User: A phenylalanine sits on a strand in the binding site of this target, a protein of the polyketide cyclase / dehydrase and lipid transport family. How does my 66-residue minibinder meet that surface?

Target: MTVGWDSPSSGAAAVNEPERLPGTGDNFVSNEVIVQGPTAAQVWHHLVDTSTWETSYDNVADISFPQGGGPELRTDVDFSFGTFGFPPLDAHVVEFQEPADGVPGRLSWTAKQDGTPEERLDVLHAWLVEDLPGGRVRVLTQETQIGRPAAALAKERPNPMLNGHQAWLDGLVRAASGKMDPTR

Starting binder: MTKTLLKATLKVYNDNDEEVTVEITEELVEEDDVTIYRLNIEAPGPGDSDSILPIEVDGRTYLIRV

Predicted structure:
């Protein structure tokens, strides 16, 4: 039996906290791109600065920091945002590691939406950003949602969360590459 | 232009004997003389167990709680 297969280096969340490992839930998607050009630091800059999110991803709005500490994410910050037209999610950053030589960047938050059984949602969203040989960057995002809204979303084909996260990744890569479209 | 490298469906059982279906798609996308590698995983299911499923694609291991 080998334990090497549990290495967290390929996953978005750190292995030493298994409850922060994204999993199936009522909806689970994992999106990943590898592309030549931008670096992990360049992608990370746009990922953690929420003031840039609305230019990178059309499906995010109403970002706020009720206890202050924004617009840049960091360990233990609380923030709120809307997506897919739902009421805002209340989020808390639970993992934050800047990319460095030999160390991937990692960002994770938990989030929730309280309310009736038809509204309640619990979320774990994890990101990994990593430099690879050959001037390439790897960007991975994984999200688990638990709740009736998540179960309903997961029945749609194509899965709206998978498509939305692909658009988010594509937008981050464009922003990191300096290919913003300012006139949209 | 998109070229599919892998499309796979895995069916596994978690520690609660519940079936989990994992769908994996691996693609190369060519846009404006740039090649973009994509890997997508979907795994809707009960997800309320502590089982860890390792998925290996191209030498990378993804750990997913199922």
């Amino acid at each position: 039996m080998t334990v090497g297969w549990d290495s967290p280096s390929s996953g978005a969340a750190a292995v030493n906290e298994p409850e922060r490992l994204p999993g199936t839930g009522d909806n689970f998607v994992s999106n990943e791109v590898i592309v030549q050009g931008p670096t992990a630091a360049q992608v990370w800059h746009h990922l953690v600065d929420t003031s840039t999110w609305e230019t990178s991803y059309d499906n995010v709005a109403d970002i706020s920091f009720p206890q202050g500490g924004g617009p840049e994410l960091r360990t233990d910050v609380d923030f709120s945002f809307g997506t897919f037209g739902f009421p805002p999610l209340d989020a808390h950053v639970v993992e934050f590691q800047e990319p460095a030589d030999g160390v991937p960047g990692r960002l994770s938050w938990t989030a929730k939406q309280d309310g009736t059984p038809e509204e309640r949602l619990d979320v774990l969203h994890a990101w990994l950003v990593e430099d690879l040989p050959g001037g390439r960057v790897r960007v991975l995002t994984q999200e688990t949602q638990i709740g009736r809204p998540a179960a309903a979303l997961a029945k749609e084909r194509p899965n709206p969360m998978l498509n939305g996260h692909q658009a988010w990744l594509d937008g981050l890569v464009r922003a990191a590459s300096g290919k913003m479209d300012p006139t949209r | 232009m998109t070229k599919t490298l892998l499309k796979a469906t895995l069916k596994v059982y978690n520690d609660n004997d519940e079936e989990v279906t994992v769908e994996i798609t691996e693609e190369l996308v060519e846009e404006d003389d740039v090649t973009i590698y994509r890997l997508n995983i979907e795994a809707p299911g009960p997800g309320d167990s502590d089982s860890i499923l390792p998925i290996e694609v191209d030498g990378r291991t993804y750990l997913i709680r199922v």

Expert: Every structure and outcome here reflects a computed picture of the interface, with nothing measured in a laboratory. The phenylalanine is the target's F28. Binder residues 37 to 43 pair backbone to backbone with the target strand running from F28 to I34, while side chains reach a nearby helix. The binder's last strand lies against the target's loop at L21 to T24.

User: What happens with L to R at position 39 and Y to K at position 62 of the binder?

Expert: Predicted binding is weaker. On the last strand, Y62 hydrogen-bonds to target E32 and rests against L140, whereas lysine only grazes target E19. R39 keeps its backbone bond, but the pose shifts. Losing the ring may be the cost, though neither substitution is tested alone.

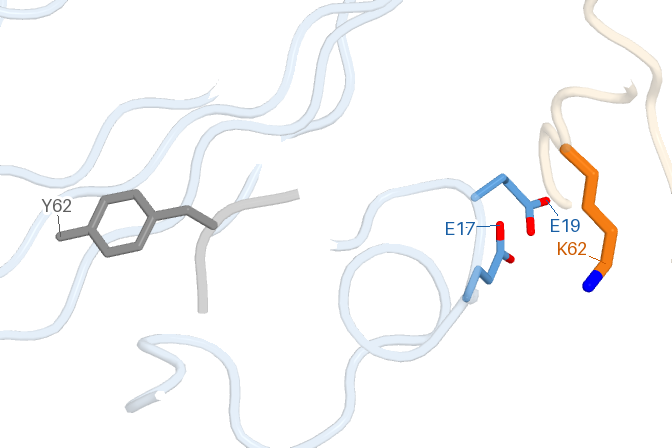
Y to K at position 62, with the old side chain in gray overlaid on the new pose, the new one in orange, and target E17 and E19 in blue. Each close-up shows one of several predicted models, with close polar atoms joined by dashes; the text goes by what most predictions agree on, which may be fewer bonds.

User: And I to E at position 41 with A to I at position 43?

Expert: Binding is predicted to be far weaker, with no reliable placement of the binder. Both original residues touch target F28, so a charge or extra bulk may fit poorly beside that ring.

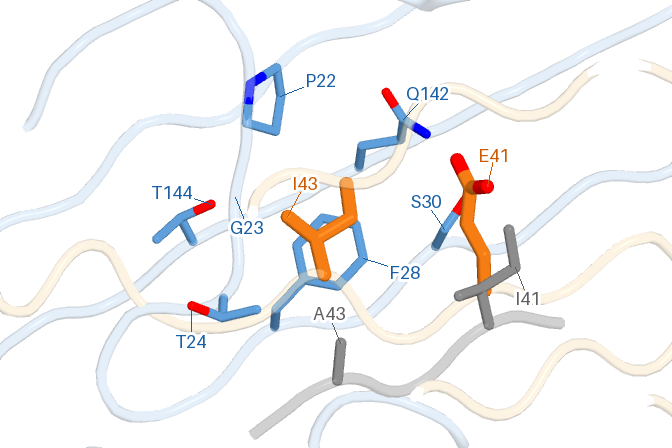
I to E at position 41 and A to I at position 43, overlaid on the earlier pose near target F28 and S30.

User: What about P to A at position 54 and V to I at position 66?

Expert: Predicted binding is stronger, making this variant the best design so far. Position 54, in a strand, has no consistent target contact, and the terminal residue meets target T24 either way. Binder R60 gains packing against target I34, and R65 a hydrogen bond to target P18, but other contacts disappear, leaving the cause unclear.

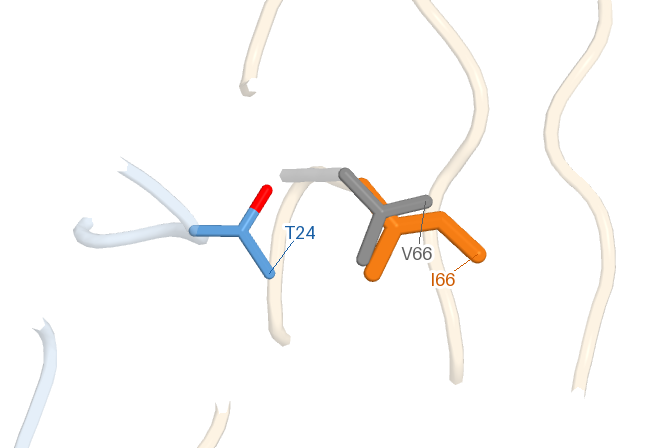
V to I at position 66, beside target T24.

User: Building on that, L to I at position 39 and R to D at position 60?

Expert: This variant has much weaker predicted binding. In the best design so far, R60 forms a salt bridge with target E32. Aspartate puts two negative charges together, a likely penalty, while I39 preserves the backbone pairing.

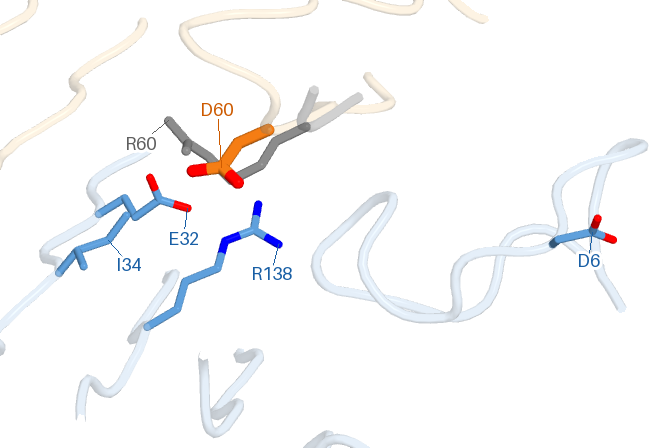
R to D at position 60, near target E32, I34 and R138.

User: How about I to W at position 41 and R to M at position 65?

Expert: Modelled binding is far weaker, and no dependable pose emerges. I41 fits against target S30, where tryptophan may be too large. R65 lies along the target's loop, so its replacement could also contribute.

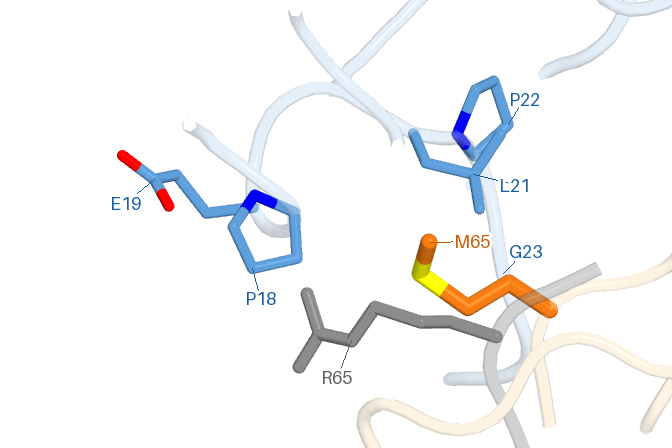
R to M at position 65, overlaid on the earlier pose near target P18, L21 and P22.

User: What do Y to N at position 37 and L to I at position 39 do?

Expert: They weaken predicted binding. Both backbone bonds survive, but asparagine loses the tyrosine's packing against target I34, suggesting that the side chain adds to the strand pairing.

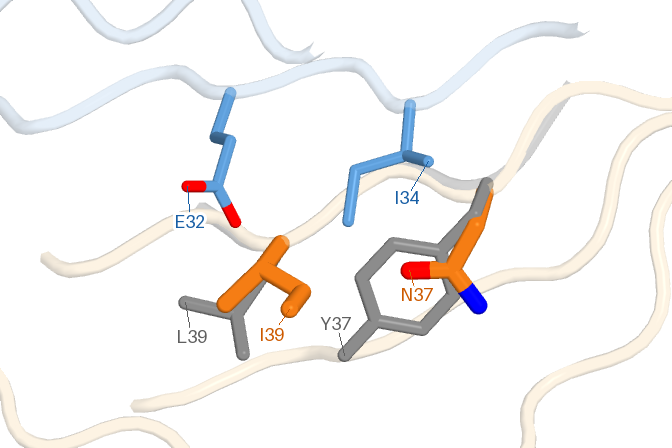
Y to N at position 37 and L to I at position 39, with target E32 and I34.

User: And G to Q at position 45 with R to N at position 65?

Expert: Predicted binding is about the same, so neither is kept. Loop position 45 loses its backbone bond to target G25, and position 65 loses those to target P22 and T24. The contacts do not explain why this costs so little.

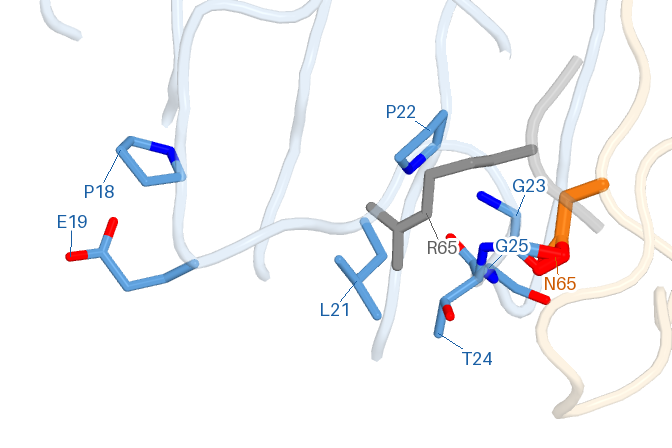
R to N at position 65, along target L21 to G25.

User: What about R to T at position 38 and I to Q at position 41?

Expert: Expected binding is much weaker, with the binder's placement uncertain. Threonine cannot reproduce R38's salt bridge to D170 on the target's helix, and glutamine makes position 41 polar. Either could matter.

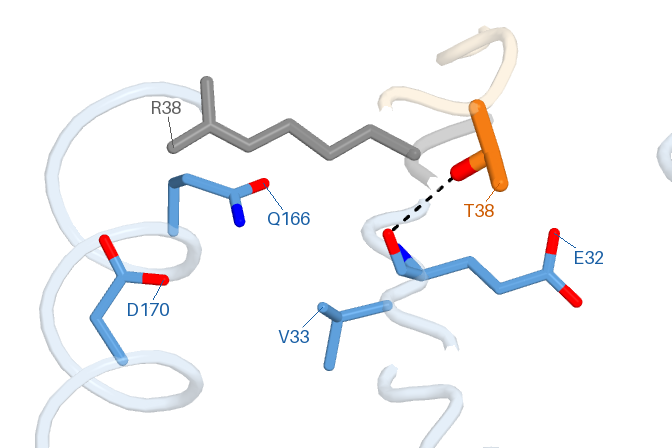
R to T at position 38, near target Q166 and D170.

User: How do P to S at position 44 and I to W at position 64 fare?

Expert: Binding comes out weaker in the prediction. Loop position 44 makes only glancing contact either way. W64 still meets target G23 and F28, but the pose shifts and I41 loses its packing against target S30. The larger ring may displace the binder.

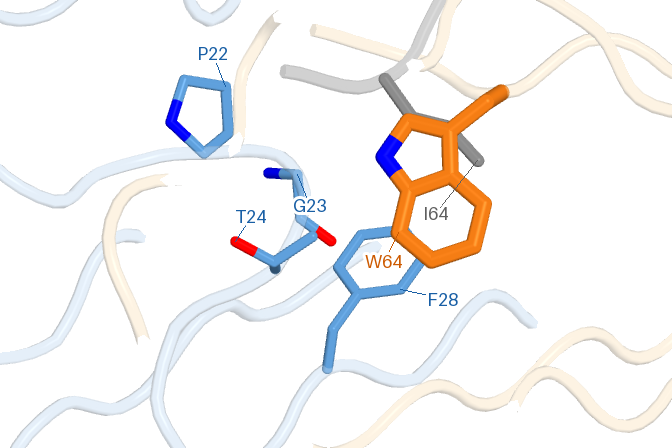
I to W at position 64, near target G23, T24 and F28.

User: And I to Y at position 41 with R to F at position 60?

Expert: Far weaker binding is predicted, without a trustworthy pose. Tyrosine may crowd the paired strands, and phenylalanine cannot form the salt bridge to target E32.

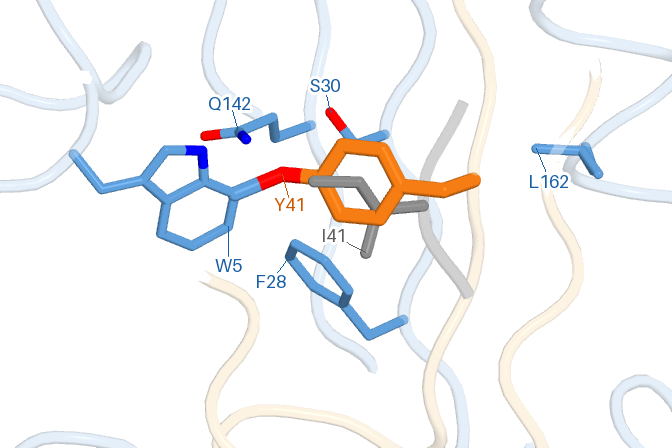
I to Y at position 41, near target F28, S30 and Q142.

User: What about G to Q at position 59 and I to F at position 66?

Expert: Predicted binding hardly changes, and the best design so far stays. Position 59 only brushes target D6 either way, while F66 loosens the contact with target T24. Both loop positions seem peripheral.

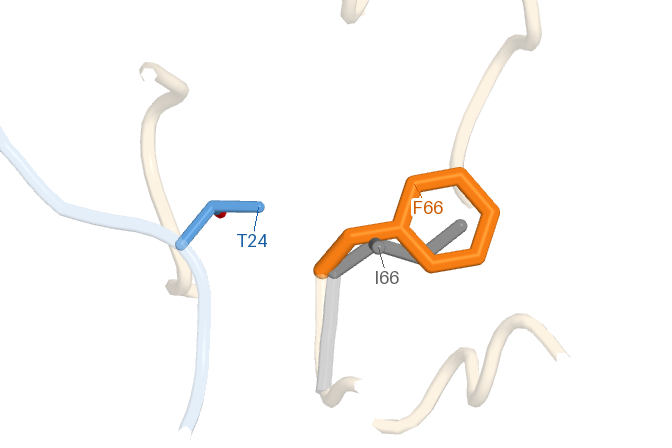
I to F at position 66, beside target T24.

User: And Y to K at position 13 with N to Q at position 40?

Expert: The pair strengthens predicted binding, and both substitutions carry forward. On the pairing strand, Q40 still rests against target L162 and adds a hydrogen bond to target Q166, plausibly because glutamine reaches one carbon farther. Position 13 has no lasting target contact, although an indirect contribution remains possible.

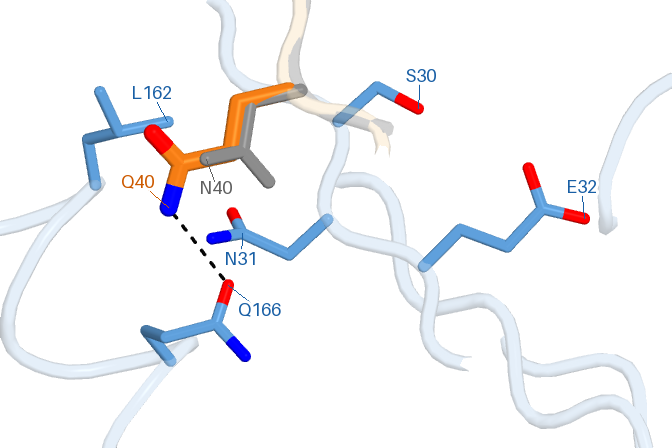
N to Q at position 40, near target L162 and Q166.

User: From there, P to I at position 44 and Y to H at position 62?

Expert: Modelled binding holds roughly level, and neither is adopted. Histidine preserves the hydrogen bond to target E32 and the packing against L140, so another polar ring appears to serve. I44 only skims the target.

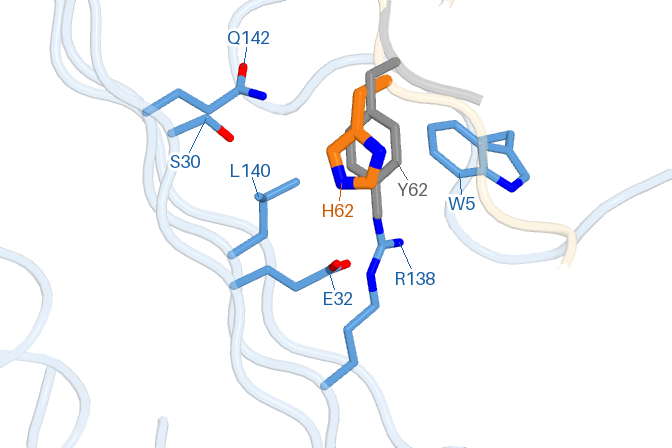
Y to H at position 62, near target E32 and L140.

User: What about R to Q at position 60 and Y to W at position 62?

Expert: Here predicted binding is weaker. Target E32 loses both its salt bridge from position 60 and its hydrogen bond from position 62. Tryptophan also gives up target L140, suggesting that an aromatic ring alone is not enough.

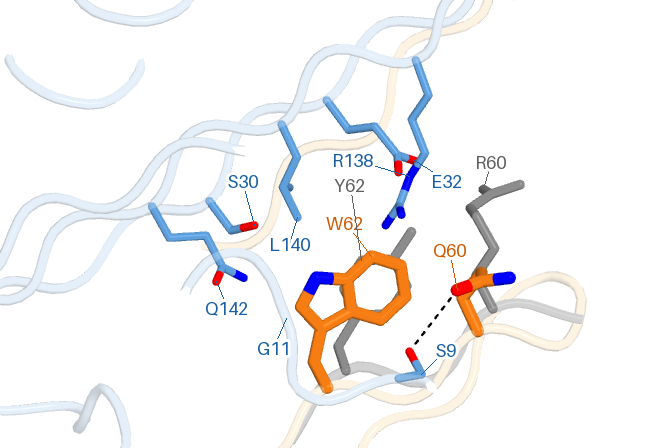
R to Q at position 60 and Y to W at position 62, near target E32, R138 and L140.

User: And R to H at position 38 with L to A at position 39?

Expert: Computed binding is much weaker. H38 still touches target Q166 but lacks the salt bridge to D170, and A39 loses the backbone bond to target E32. Alanine favors strands less than leucine does, which may loosen the pairing.

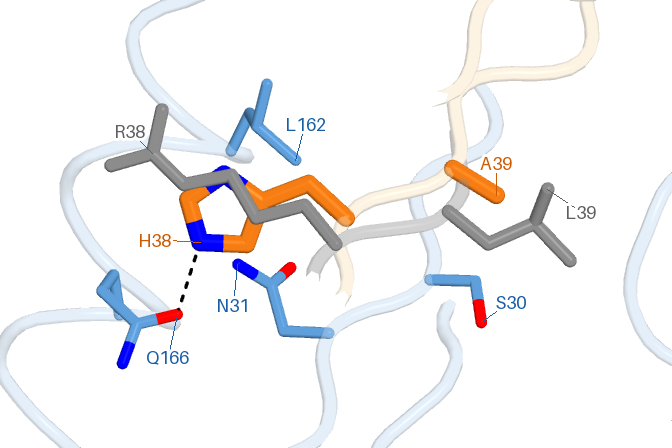
R to H at position 38 and L to A at position 39, with the old binder overlaid on the new pose near target S30 and Q166.

User: How about Q to K at position 40 and I to M at position 52?

Expert: There is little difference in predicted binding, so the best design so far stands. Lysine's long chain lies against target L162 and Q166, perhaps offsetting the lost hydrogen bond. M52 makes lighter contact with target L21.

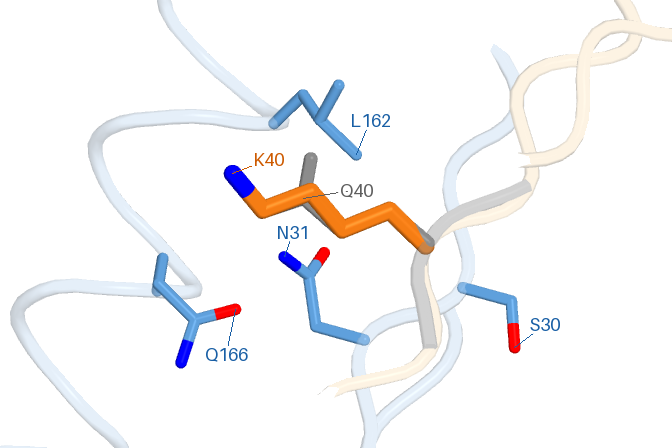
Q to K at position 40, near target L162 and Q166.

User: What follows from R to W at position 38 and R to K at position 65?

Expert: The prediction is for weaker binding. K65 retains the backbone bonds to the target's loop, whereas W38 loses the salt bridge to target D170, making that the likelier cause.

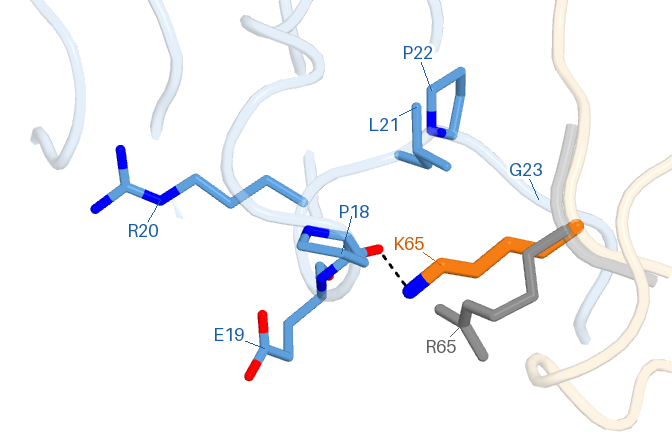
R to K at position 65, near target P18, L21 and P22.

User: And I to E at position 41 with L to N at position 63?

Expert: Predicted binding is far weaker, and the binder finds no convincing pose. Both substitutions replace hydrocarbon side chains with polar ones, probably disrupting I41's fit against target S30 and L63's against target L21.

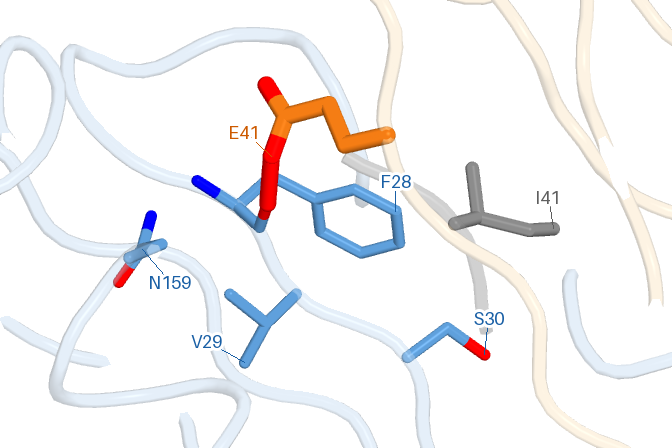
I to E at position 41, near target F28 and S30.

User: Which design is best overall?

Expert: The strongest predicted binding belongs to this sequence: MTKTLLKATLKVKNDNDEEVTVEITEELVEEDDVTIYRLQIEAPGPGDSDSILAIEVDGRTYLIRI

It carries Y to K at position 13, N to Q at position 40, P to A at position 54 and V to I at position 66.

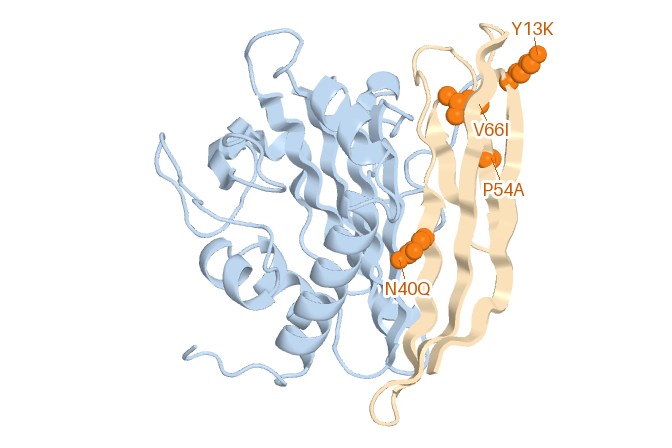
The whole complex, with the target in pale blue, the binder in pale orange and the substituted side chains as orange spheres.

User: What does this target want from a binder?

Expert: The predictions favor a binder strand paired with the target's F28 to I34. Substitutions come in pairs, so individual preferences are inferences. Along that strand, they point to a packing side chain such as Y37, a long positive R38 for target D170, glutamine or lysine at 40 to reach the helix, and a compact, hydrophobic I41. On the last strand, they favor a positive R60 and a polar ring at 62, tyrosine or histidine, both facing target E32, with moderately sized hydrophobic residues at 63 and 64.

Binder positions 44, 45, 59, 65 and 66 appear more tolerant. The predictions argue against acidic, polar or bulky aromatic residues at 41, a negative charge at 60, tryptophan at 62 or 64, and giving up the salt bridge at 38.